# Antibody swaps against RelE

The target was the bacterial addiction module toxin RelE.

Target sequence: MLKLIVTKQFESDFKKIPLEIKKITEIFLNSLKENPFDDNLKIKKLKGLNGNYWRLKVNFHYRLIYSITKDSIILHRIRHRKDIYRDF

Starting antibody Fv, numbered sequentially along each chain: VH: EVQLQQSGVELVRAGSSVKMSCKASGYTFTGDSMNWVKQRPGQGLEWIGYNYPDDGKTAYNEKFKGKTTLTVDKSSSTAYMQLRSLTSEDSAVYFCARQPSYSFSGSFRYWGQGTTLTVSS VL: DIQMTQIPSSLSASLGDRVSISCRASQDIEQFLNWYQQKPDGTIKLLIYFADILQSGVPSRFSGSGSGTDYSLTISNLEQEDIATYFCQQGDELPATFGGGTKLEIK

A model of the two together, with the target as the first chain:
Amino acid sequence: MLKLIVTKQFESDFKKIPLEIKKITEIFLNSLKENPFDDNLKIKKLKGLNGNYWRLKVNFHYRLIYSITKDSIILHRIRHRKDIYRDF
Amino acid sequence: EVQLQQSGVELVRAGSSVKMSCKASGYTFTGDSMNWVKQRPGQGLEWIGYNYPDDGKTAYNEKFKGKTTLTVDKSSSTAYMQLRSLTSEDSAVYFCARQPSYSFSGSFRYWGQGTTLTVSS
Amino acid sequence: DIQMTQIPSSLSASLGDRVSISCRASQDIEQFLNWYQQKPDGTIKLLIYFADILQSGVPSRFSGSGSGTDYSLTISNLEQEDIATYFCQQGDELPATFGGGTKLEIK
């Protein structure tokens, strides 16, 4: 039902991450598309932001930020945890 | 339950054109690329090109430029492939295949059942 | 274009066997390698993506491996329903290109 939108920033981020993280990311995006609130996903709603923003823990080091609208899941960032909120 | 339903068998004369369809259901048609793949009898698979319904972007395998035109109708969730100047080399099964925007692997996650085209002289 | 060389072109095996299919790319494709199954009725489905990730709903007896230019698909404990033609495909560069296929038969 929900459309998954890959932003230009996300595409740019994705190119820079290690191959291992690229593979894990696609696995989680398949799951996220099926159910954006899946209990098996390590997700957390981000508070203090305008909008319905969420963070997915890809592994120990990497994080993914997405938002949910009425009809879409929007992918914003995929970065090392040290950089994920920089200028966000 | 993504489904891609392709149009039926085509028997056409050499030199003519054919337009086949691929109707999508069970998902939002936009946001994914629609790809087309050729399989000659008893042979492998060749990627023809894609159309991205959101903005109408297309890409073609150089081998099929001039032979094919890929279009979409968003209102009916239907992709079309036109083949022109048909020869016996165009006799094949043609598949539509959907690549979701998040399939960074370049994988074709969903496939239509195929349309068989036979070109007679 | 990236050429994909797939061997063997055909394979005959018994139920319960373990078989492997090889796929070689003409250049490093960084595990952007996918595997498909085409059943005798012509229908095609994705089995494995990113070289070794099993697609949802595919039996665990299917597995993939490899890196760089050399990849393989392994089917363990072969079952009757595995009669099919198998194709590898690189997703690293356009045009997407496929191996020549491996036709698997059960003797």
């Amino acid at each position: 039902m929900l459309k998954l939108i890959v932003t230009k920033q996300f595409e740019s981020d994705f190119k820079k991450i290690p191959l291992e993280i690229k593979k894990i990311t696609e696995i989680f995006l398949n799951s996220l598309k099926e159910n954006p609130f899946d209990d098996n996903l390590k997700i957390k709603k981000l508070k203090g932001l305008n909008g319905n923003y969420w963070r997915l823990k890809v592994n120990f080091h990497y994080r993914l930020i997405y938002s949910i609208t009425k009809d879409s899941i929007i992918l914003h960032r995929i970065r090392h945890r040290k950089d994920i909120y920089r200028d966000f | 339950e993504v489904q891609l339903q392709q149009s039926g068998v085509e028997l056409v004369r050499a030199g003519s054109s054919v337009k086949m369809s691929c109707k999508a259901s069970g998902y939002t048609f936009t946001g994914d690329s629609m790809n087309w793949v050729k399989q000659r009898p008893g042979q492998g698979l060749e990627w023809i090109g894609y159309n991205y319904p959101d903005d109408g972007k297309t890409a073609y395998n150089e081998k099929f430029k001039g032979k094919t035109t890929l279009t979409v109708d968003k209102s009916s969730s239907t992709a079309y492939m036109q083949l022109r100047s048909l020869t016996s080399e165009d006799s094949a099964v043609y598949f539509c295949a959907r690549q979701p925007s998040y399939s960074f692997s370049g994988s074709f996650r969903y496939w239509g059942q195929g349309t068989t085209l036979t070109v007679s002289s | 274009d990236i050429q994909m060389t797939q061997i063997p072109s055909s394979l005959s095996a018994s139920l319960g066997d373990r078989v492997s299919i090889s796929c070689r790319a003409s250049q490093d494709i960084e595990q952007f390698l996918n595997w498909y199954q085409q059943k005798p009725d012509g229908t095609i489905k994705l089995l494995i993506y990113f070289a070794d990730i099993l697609q949802s709903g595919v039996p665990s007896r299917f597995s993939g491996s490899g890196s760089g230019t050399d990849y393989s698909l392994t089917i363990s404990n072969l079952e009757q329903e595995d009669i099919a033609t198998y194709f590898c495909q690189q997703g690293d560069e356009l045009p997407a290109t496929f191996g020549g296929g491996t036709k698997l038969e059960i003797k």

All structures were computed, and each swap's effect was inferred from the modelled interface rather than measured.

## The target's first strand and neighbouring helix

Step 1 swapped heavy-chain serine 101 to asparagine, and light-chain glutamine 31 to glutamate, isoleucine 53 to valine and alanine 96 to leucine. Ser101 had hydrogen-bonded to the target's Leu4 backbone, and Gln31 to its Lys23. Ile53 had rested against target Lys23 and Ile27, while Ala96 had no consistent contact. The swaps sharply lowered predicted affinity, and the starting design remained the parent sequence. No reliable complex emerged, leaving the cause unresolved.

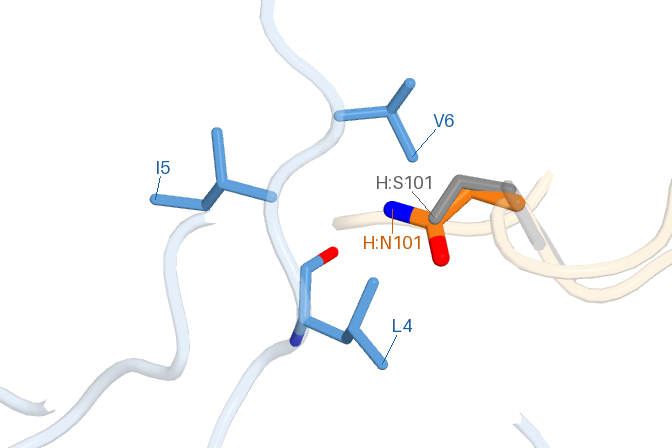
Heavy-chain serine 101 to asparagine, overlaid on the parent pose near target Leu4, Ile5 and Val6, with the old side chain gray, the new one orange and target residues blue. Throughout, dashed lines are the polar contacts of just the one model drawn; the text goes by what most predictions agree on, which may be fewer bonds.

Step 2 swapped heavy-chain glycine 31 to leucine and tyrosine 102 to glycine, and light-chain tyrosine 49 to threonine and phenylalanine 50 to tyrosine. Gly31 had no regular partner, but Tyr102 had covered target Leu4, Leu29, Asn30 and Lys33. Tyr49 had met target Glu26 and Asn30, and Phe50 had lain across target Lys22, Lys23 and Glu26. Set against the parent sequence, the variant was a far weaker predicted binder and was dropped. Its placement was uncertain, perhaps because several aromatic contacts were disturbed together.

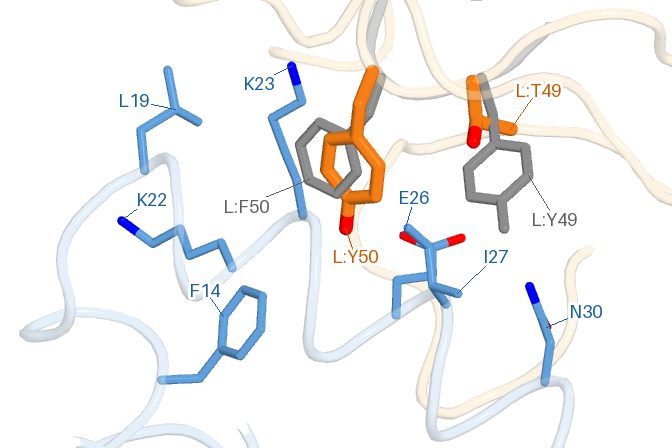
Light-chain phenylalanine 50 to tyrosine and tyrosine 49 to threonine, overlaid on the parent pose near target Lys22, Lys23, Glu26 and Asn30.

## The hydrophobic patch and Glu26

Step 3 swapped heavy-chain threonine 28 to valine and phenylalanine 104 to leucine. Thr28 had touched target Lys3, while Phe104, in CDR-H3, had nestled against target Val6, Phe10 and Phe14. The binding outlook was likely neutral, and the parent sequence stayed. Val28 still touched Lys3. Leu104 kept the backbone hydrogen bond to target Glu26 and met Phe14 and Leu29, but not Val6 or Phe10. A smaller hydrophobic residue thus seemed tolerable in this pairing.

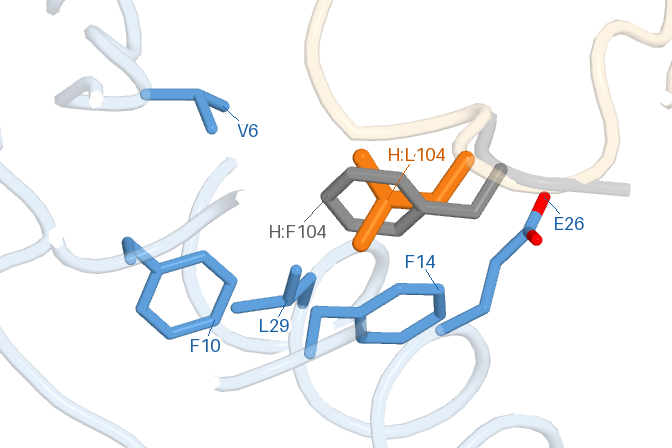
Heavy-chain phenylalanine 104 to leucine, with target Val6, Phe10, Phe14, Glu26 and Leu29.

Step 4 swapped heavy-chain aspartate 54 to phenylalanine, and light-chain phenylalanine 50 to alanine and isoleucine 53 to leucine. Asp54 had grazed target Lys3, while Phe50 and Ile53 had flanked target Lys23. The prediction was a much worse binder, which was set aside. The model could not place it securely. Alanine may have been too small to cover the hydrocarbon stems of the target's lysines as the ring had.

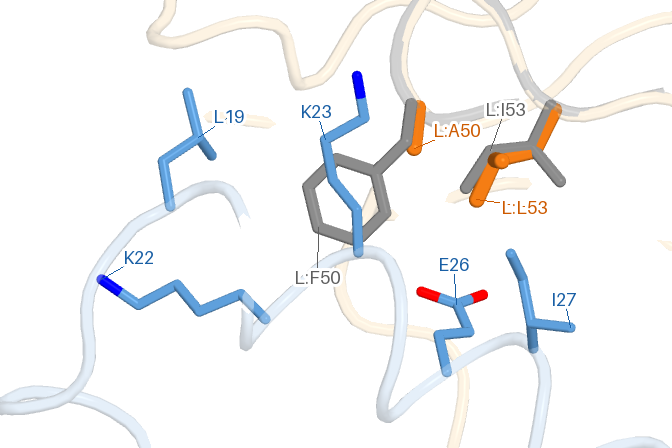
Light-chain phenylalanine 50 to alanine and isoleucine 53 to leucine, overlaid on the parent pose near target Lys22, Lys23, Glu26 and Ile27.

Step 5 swapped heavy-chain serine 103 to alanine, phenylalanine 104 to tyrosine and serine 105 to threonine, and light-chain tyrosine 49 to phenylalanine. All had met target Glu26: Ser103 faintly, Phe104 and Ser105 through hydrogen bonds, and Tyr49 by lying against it. What followed for predicted binding was severe impairment, and the swaps were discarded. No dependable pose remained. Although conservative, the swaps may have put a hydroxyl into the hydrophobic patch, crowded Glu26 and removed Tyr49's hydrogen bond to target Asn30.

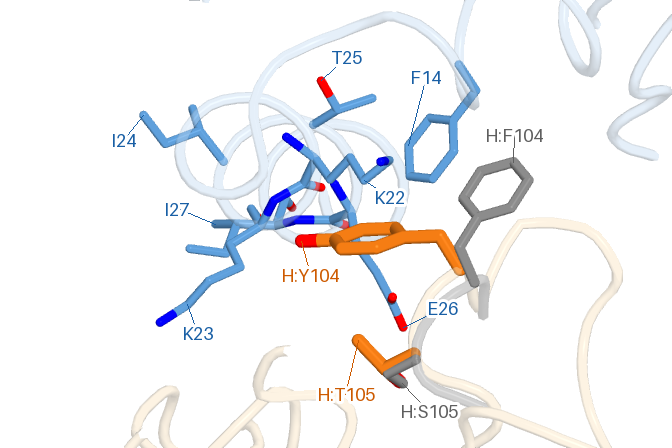
Heavy-chain phenylalanine 104 to tyrosine and serine 105 to threonine, overlaid on the parent pose near target Phe14, Lys22 and Glu26.

## Heavy-chain loops along the strand

Step 6 swapped heavy-chain serine 101 to asparagine, tyrosine 102 to proline and serine 103 to alanine, and light-chain isoleucine 53 to valine. The heavy-chain residues had run from target Leu4 past Leu29 to Glu26, and Ile53 had touched target Lys23 and Ile27. Carrying these swaps, the antibody was probably a far weaker binder than the parent sequence, which was kept. Its docking was unresolved. Proline restricts the backbone and might have distorted CDR-H3.

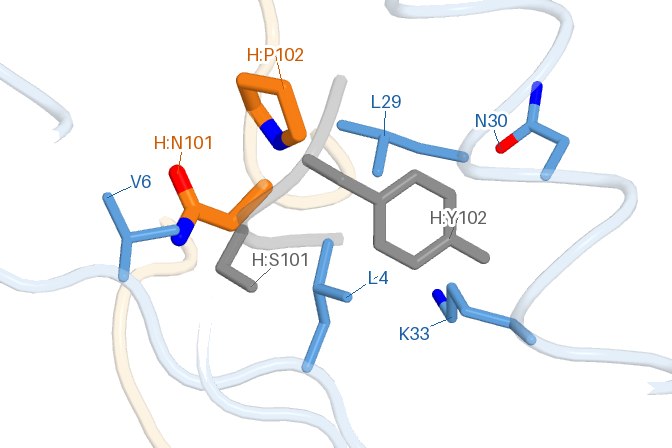
Heavy-chain tyrosine 102 to proline and serine 101 to asparagine, with target Leu4, Val6, Leu29, Asn30 and Lys33.

Step 7 swapped heavy-chain threonine 28 to isoleucine, glycine 31 to serine and serine 101 to asparagine, and light-chain phenylalanine 32 to tyrosine. Thr28 had touched target Lys3, Gly31 had no consistent partner, Ser101 had bonded to the target's Leu4 backbone, and Phe32 had brushed its Lys22. The swaps raised predicted affinity, and the variant became the parent sequence. Ile28 and Ser31 both met Lys3, Asn101 kept the backbone bond and reached target Val6, and Tyr32 remained peripheral. Heavy-chain Tyr102 gained a hydrogen bond to target Asn30, while light-chain Phe50 lost its backbone bond with target Lys23. Fuller coverage of the strand plausibly helped, though no swap was isolated. Asn101 alone evidently had not doomed steps 1 and 6.

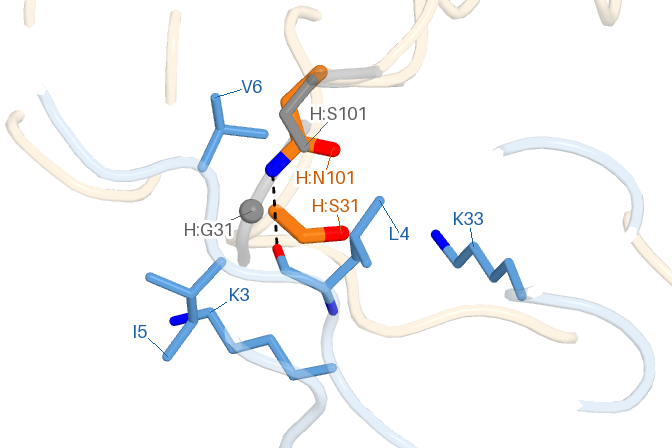
Heavy-chain serine 101 to asparagine and glycine 31 to serine, with target Lys3, Leu4, Val6 and Lys33.

## The charged helix face and adjoining strand

Step 8 swapped heavy-chain arginine 98 to phenylalanine and serine 107 to asparagine, and light-chain phenylalanine 50 to histidine. Arg98 had sat near the target's similarly charged Lys33, Ser107 had skimmed its Glu26, and Phe50 had covered its Lys22, Lys23 and Glu26. Against the parent sequence, this was a much weaker predicted binder and was not retained. It had no well-defined pose. Any relief of charge repulsion may have been outweighed by losing Phe50's nonpolar ring or Arg98's support for the base of CDR-H3.

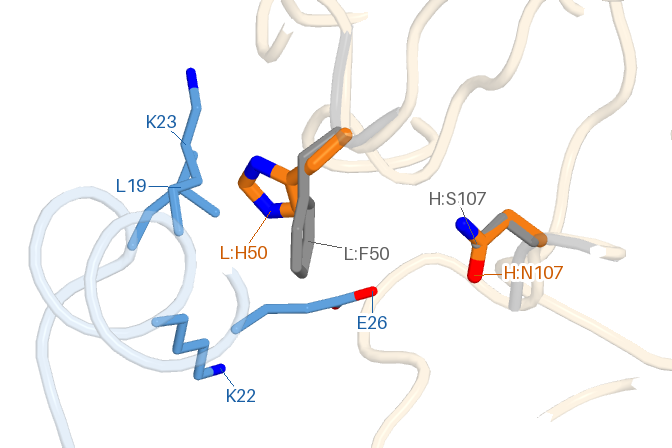
Light-chain phenylalanine 50 to histidine and heavy-chain serine 107 to asparagine, overlaid on the parent pose near target Lys22, Lys23 and Glu26.

Step 9 swapped heavy-chain threonine 30 to glutamine, tyrosine 102 to aspartate and serine 105 to tyrosine, and light-chain aspartate 52 to lysine. Thr30 had grazed target Lys3, and Tyr102 had spanned target Leu4, Leu29, Asn30 and Lys33. Ser105 had hydrogen-bonded to target Glu26, and Asp52 had formed a salt bridge with target Lys23. The binding outlook was likely very negative, so the parent sequence stood. The complex could not be modelled reliably. Lys52 would be expected to repel Lys23, and Asp102 would bring charge beside the target's leucines.

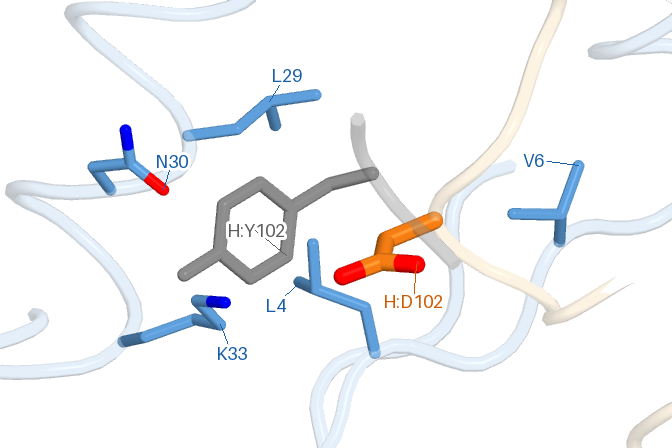
Heavy-chain tyrosine 102 to aspartate, with target Leu4, Val6, Leu29, Asn30 and Lys33.

Step 10 swapped heavy-chain asparagine 101 to tryptophan, tyrosine 102 to arginine and phenylalanine 104 to histidine, and light-chain tyrosine 49 to histidine. The heavy-chain residues had together covered target Leu4, Val6, Phe10, Phe14 and Leu29, while Tyr49 had leaned on target Glu26. The result was a far worse predicted binder, also dropped. With no trustworthy pose, one could only infer that polar side chains suited this hydrophobic surface poorly, or that tryptophan was too bulky.

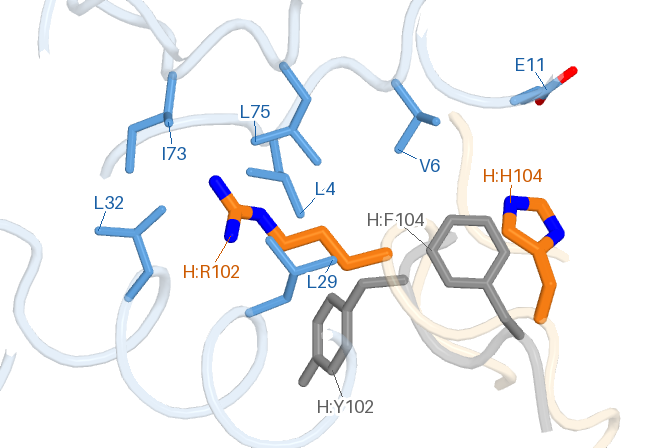
Heavy-chain phenylalanine 104 to histidine and tyrosine 102 to arginine, overlaid on the parent pose near target Leu4, Val6 and Leu29.

Step 11 swapped heavy-chain asparagine 101 and serine 105 to tyrosine, and light-chain tyrosine 49 to histidine and isoleucine 53 to aspartate. Asn101 had met target Leu4 and Val6, Ser105 and Tyr49 its Glu26, and Ile53 its Lys23 and Ile27. A large impairment in predicted binding followed, and the parent sequence was unchanged. The antibody found no clear position. Rings may not have fitted where compact polar residues had been, and aspartate was a poor partner for Ile27.

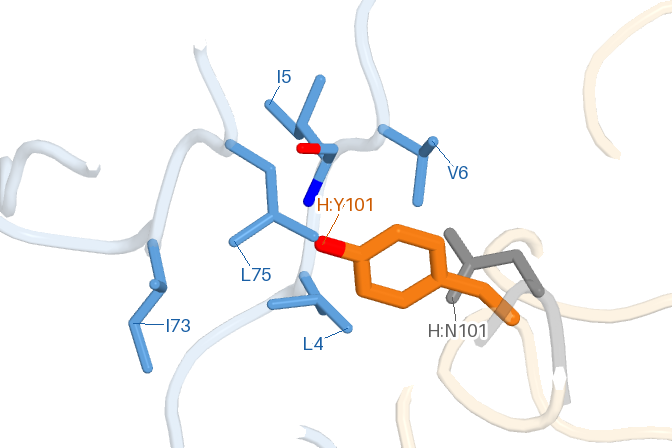
Heavy-chain asparagine 101 to tyrosine, overlaid on the parent pose near target Leu4, Ile5 and Val6.

Step 12 swapped heavy-chain serine 105 to tryptophan and arginine 109 to phenylalanine. Both had held target Glu26, Ser105 by hydrogen bonds and Arg109 by a salt bridge. With these swaps, the antibody was probably a much weaker binder than the parent sequence, and it went no further. No convincing pose was obtained. Bulky aromatics presumably left the glutamate short of polar partners.

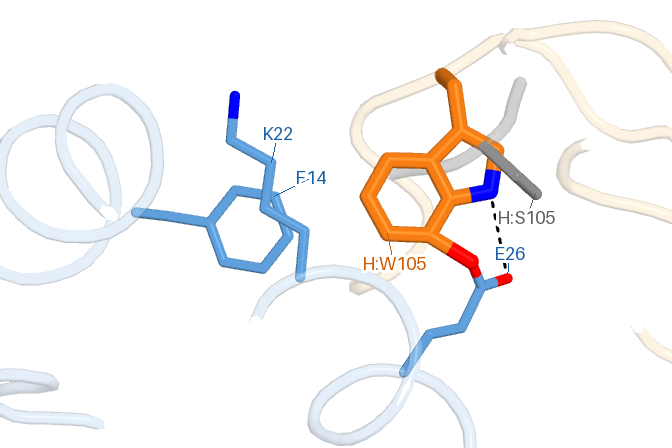
Heavy-chain serine 105 to tryptophan, with target Phe14, Lys22 and Glu26.

## The light-chain edge at Lys23

Step 13 swapped light-chain glutamine 31 to glutamate and aspartate 92 to leucine. Gln31 had touched target Leu19 and hydrogen-bonded to Lys23, whereas Asp92 had no lasting contact. The pair raised predicted affinity and entered the parent sequence. Glu31 kept the Leu19 contact and formed a salt bridge with Lys23, while Leu92 remained off the interface. Light-chain Phe50 regained its backbone bond with Lys23, and heavy-chain Ile28 reached target Met1. The charge pairing was a plausible cause, although Leu92 may have acted indirectly and Glu31 had fared badly in step 1's combination.

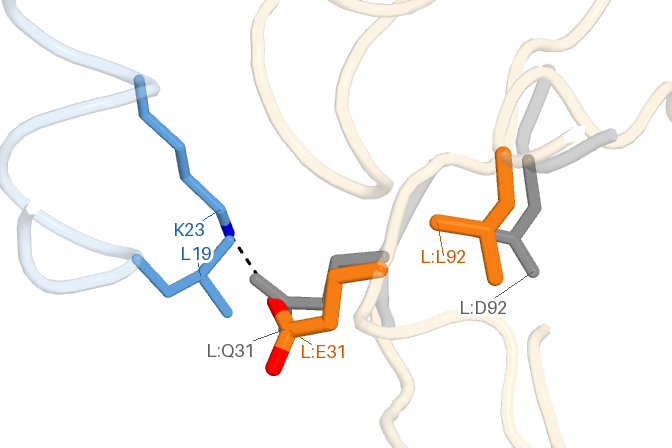
Light-chain glutamine 31 to glutamate and aspartate 92 to leucine, with target Leu19 and Lys23.

## CDR-H3 beside Leu29 and Asn30

Step 14 swapped heavy-chain tyrosine 102 to serine and serine 107 to lysine, and light-chain isoleucine 53 to glycine. Tyr102 had covered target Leu4, Leu29, Asn30 and Lys33, Ser107 had brushed its Glu26, and Ile53 had met its Lys23 and Ile27. Relative to the parent sequence, the variant was a far weaker predicted binder and was discarded. Its pose was indeterminate. Glycine offered nothing in place of Ile53's hydrophobic contact, but any of the swaps could have contributed.

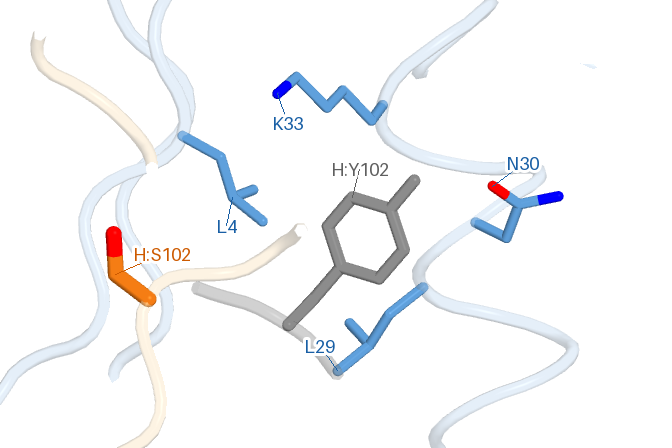
Heavy-chain tyrosine 102 to serine, overlaid on the parent pose near target Leu4, Leu29, Asn30 and Lys33.

Step 15 swapped heavy-chain serine 33 to tyrosine, tyrosine 102 to serine and glycine 106 to arginine. Only Tyr102 had regularly touched the target, at Leu4, Leu29, Asn30 and Lys33. The binding outlook was likely positive, and this became the parent sequence. Ser102 kept the Leu29 contact and the hydrogen bond to Asn30. Heavy-chain Asn101 left target Val6, settled against Leu4 and hydrogen-bonded to Lys33, perhaps using space freed by the ring. Tyr33 and Arg106 made no consistent contact, so their part was unexplained. Tyrosine was therefore dispensable at 102 here, which shifted suspicion for earlier losses toward the accompanying swaps.

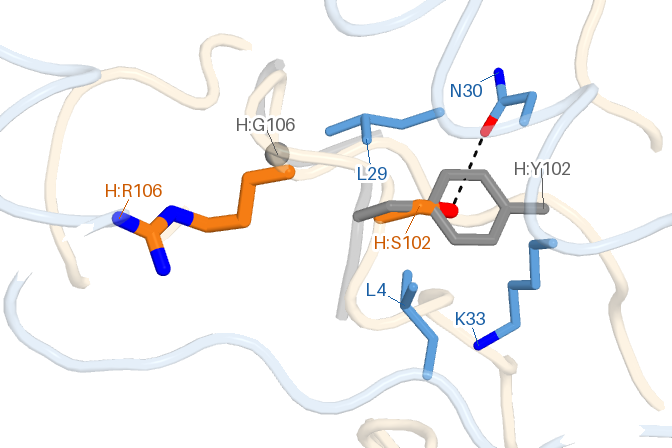
Heavy-chain tyrosine 102 to serine and glycine 106 to arginine, with target Leu4, Leu29, Asn30 and Lys33.

Step 16 swapped heavy-chain serine 102 to glycine and phenylalanine 104 to leucine, and light-chain aspartate 52 to asparagine. Ser102 had met target Leu29 and Asn30, Phe104 its Val6, Phe10, Phe14 and Leu29, and Asp52 its Lys23. The prediction was a much worse binder, and the parent sequence was retained. Gly102 only grazed the target, and Leu104 lost Val6 and Phe10. Asn52 reduced the salt bridge to a hydrogen bond, and heavy-chain Asn101 lost its bond to target Lys33. Since Leu104 had been tolerated in step 3, the lost polar interactions may have mattered more.

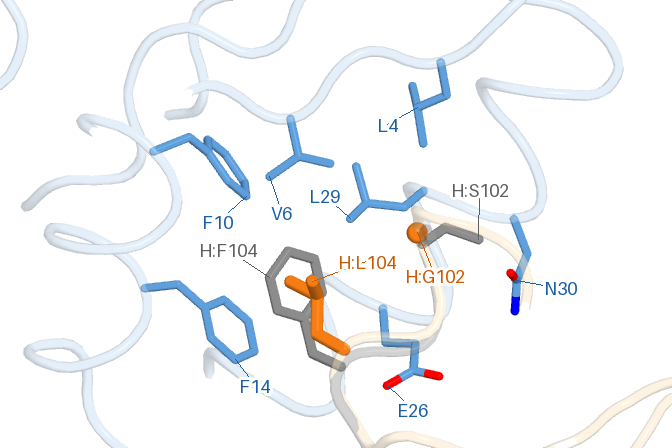
Heavy-chain phenylalanine 104 to leucine and serine 102 to glycine, with target Val6, Phe10, Phe14, Leu29 and Asn30.

## The whole interface

The best design came from step 15 and carried the swaps of steps 7, 13 and 15. Its predicted binding was far better than the starting design's, and its interface was modelled with confidence.

Final sequence: VH: EVQLQQSGVELVRAGSSVKMSCKASGYIFTSDYMNWVKQRPGQGLEWIGYNYPDDGKTAYNEKFKGKTTLTVDKSSSTAYMQLRSLTSEDSAVYFCARQPNSSFSRSFRYWGQGTTLTVSS VL: DIQMTQIPSSLSASLGDRVSISCRASQDIEEYLNWYQQKPDGTIKLLIYFADILQSGVPSRFSGSGSGTDYSLTISNLEQEDIATYFCQQGLELPATFGGGTKLEIK

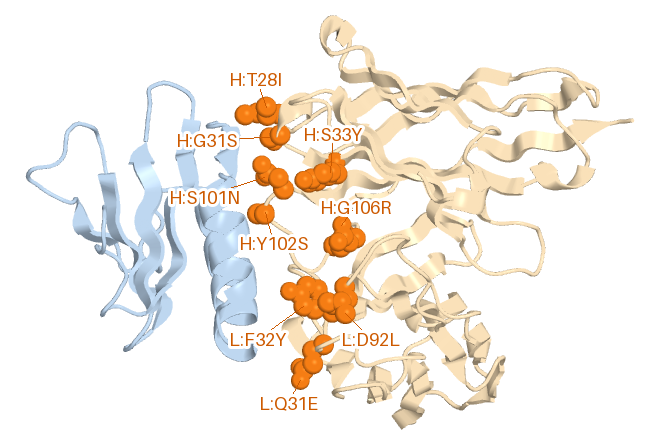
The final complex, with the target pale blue, the antibody pale orange and side chains that differ from the start as orange spheres.

The predictions favored a hydrophobic residue at heavy-chain 104, with phenylalanine covering target Val6, Phe10, Phe14 and Leu29. Around it they favored compact polar residues: heavy-chain Asn101 for the target's Leu4 backbone and Lys33, Ser102 for its Asn30, and Ser105 for its Glu26. Heavy-chain Ile28 and Ser31 extended coverage to the target's N-terminal residues.

Acids suited the target's lysines, with light-chain Glu31 and Asp52 pairing with Lys23, heavy-chain Asp32 with Lys33, and heavy-chain Asp54 with Lys3. Light-chain Tyr49, Phe50 and Ile53 supplied aromatic and hydrophobic cover along the target's helix, and every variant that altered them was predicted to bind far worse.

Because swaps always came in groups, the cautions applied to combinations rather than single residues. The predictions disfavored designs with aromatics at heavy-chain 101, anything larger than serine at 105, polar rings at 104, or loss of the negative charge at light-chain 52.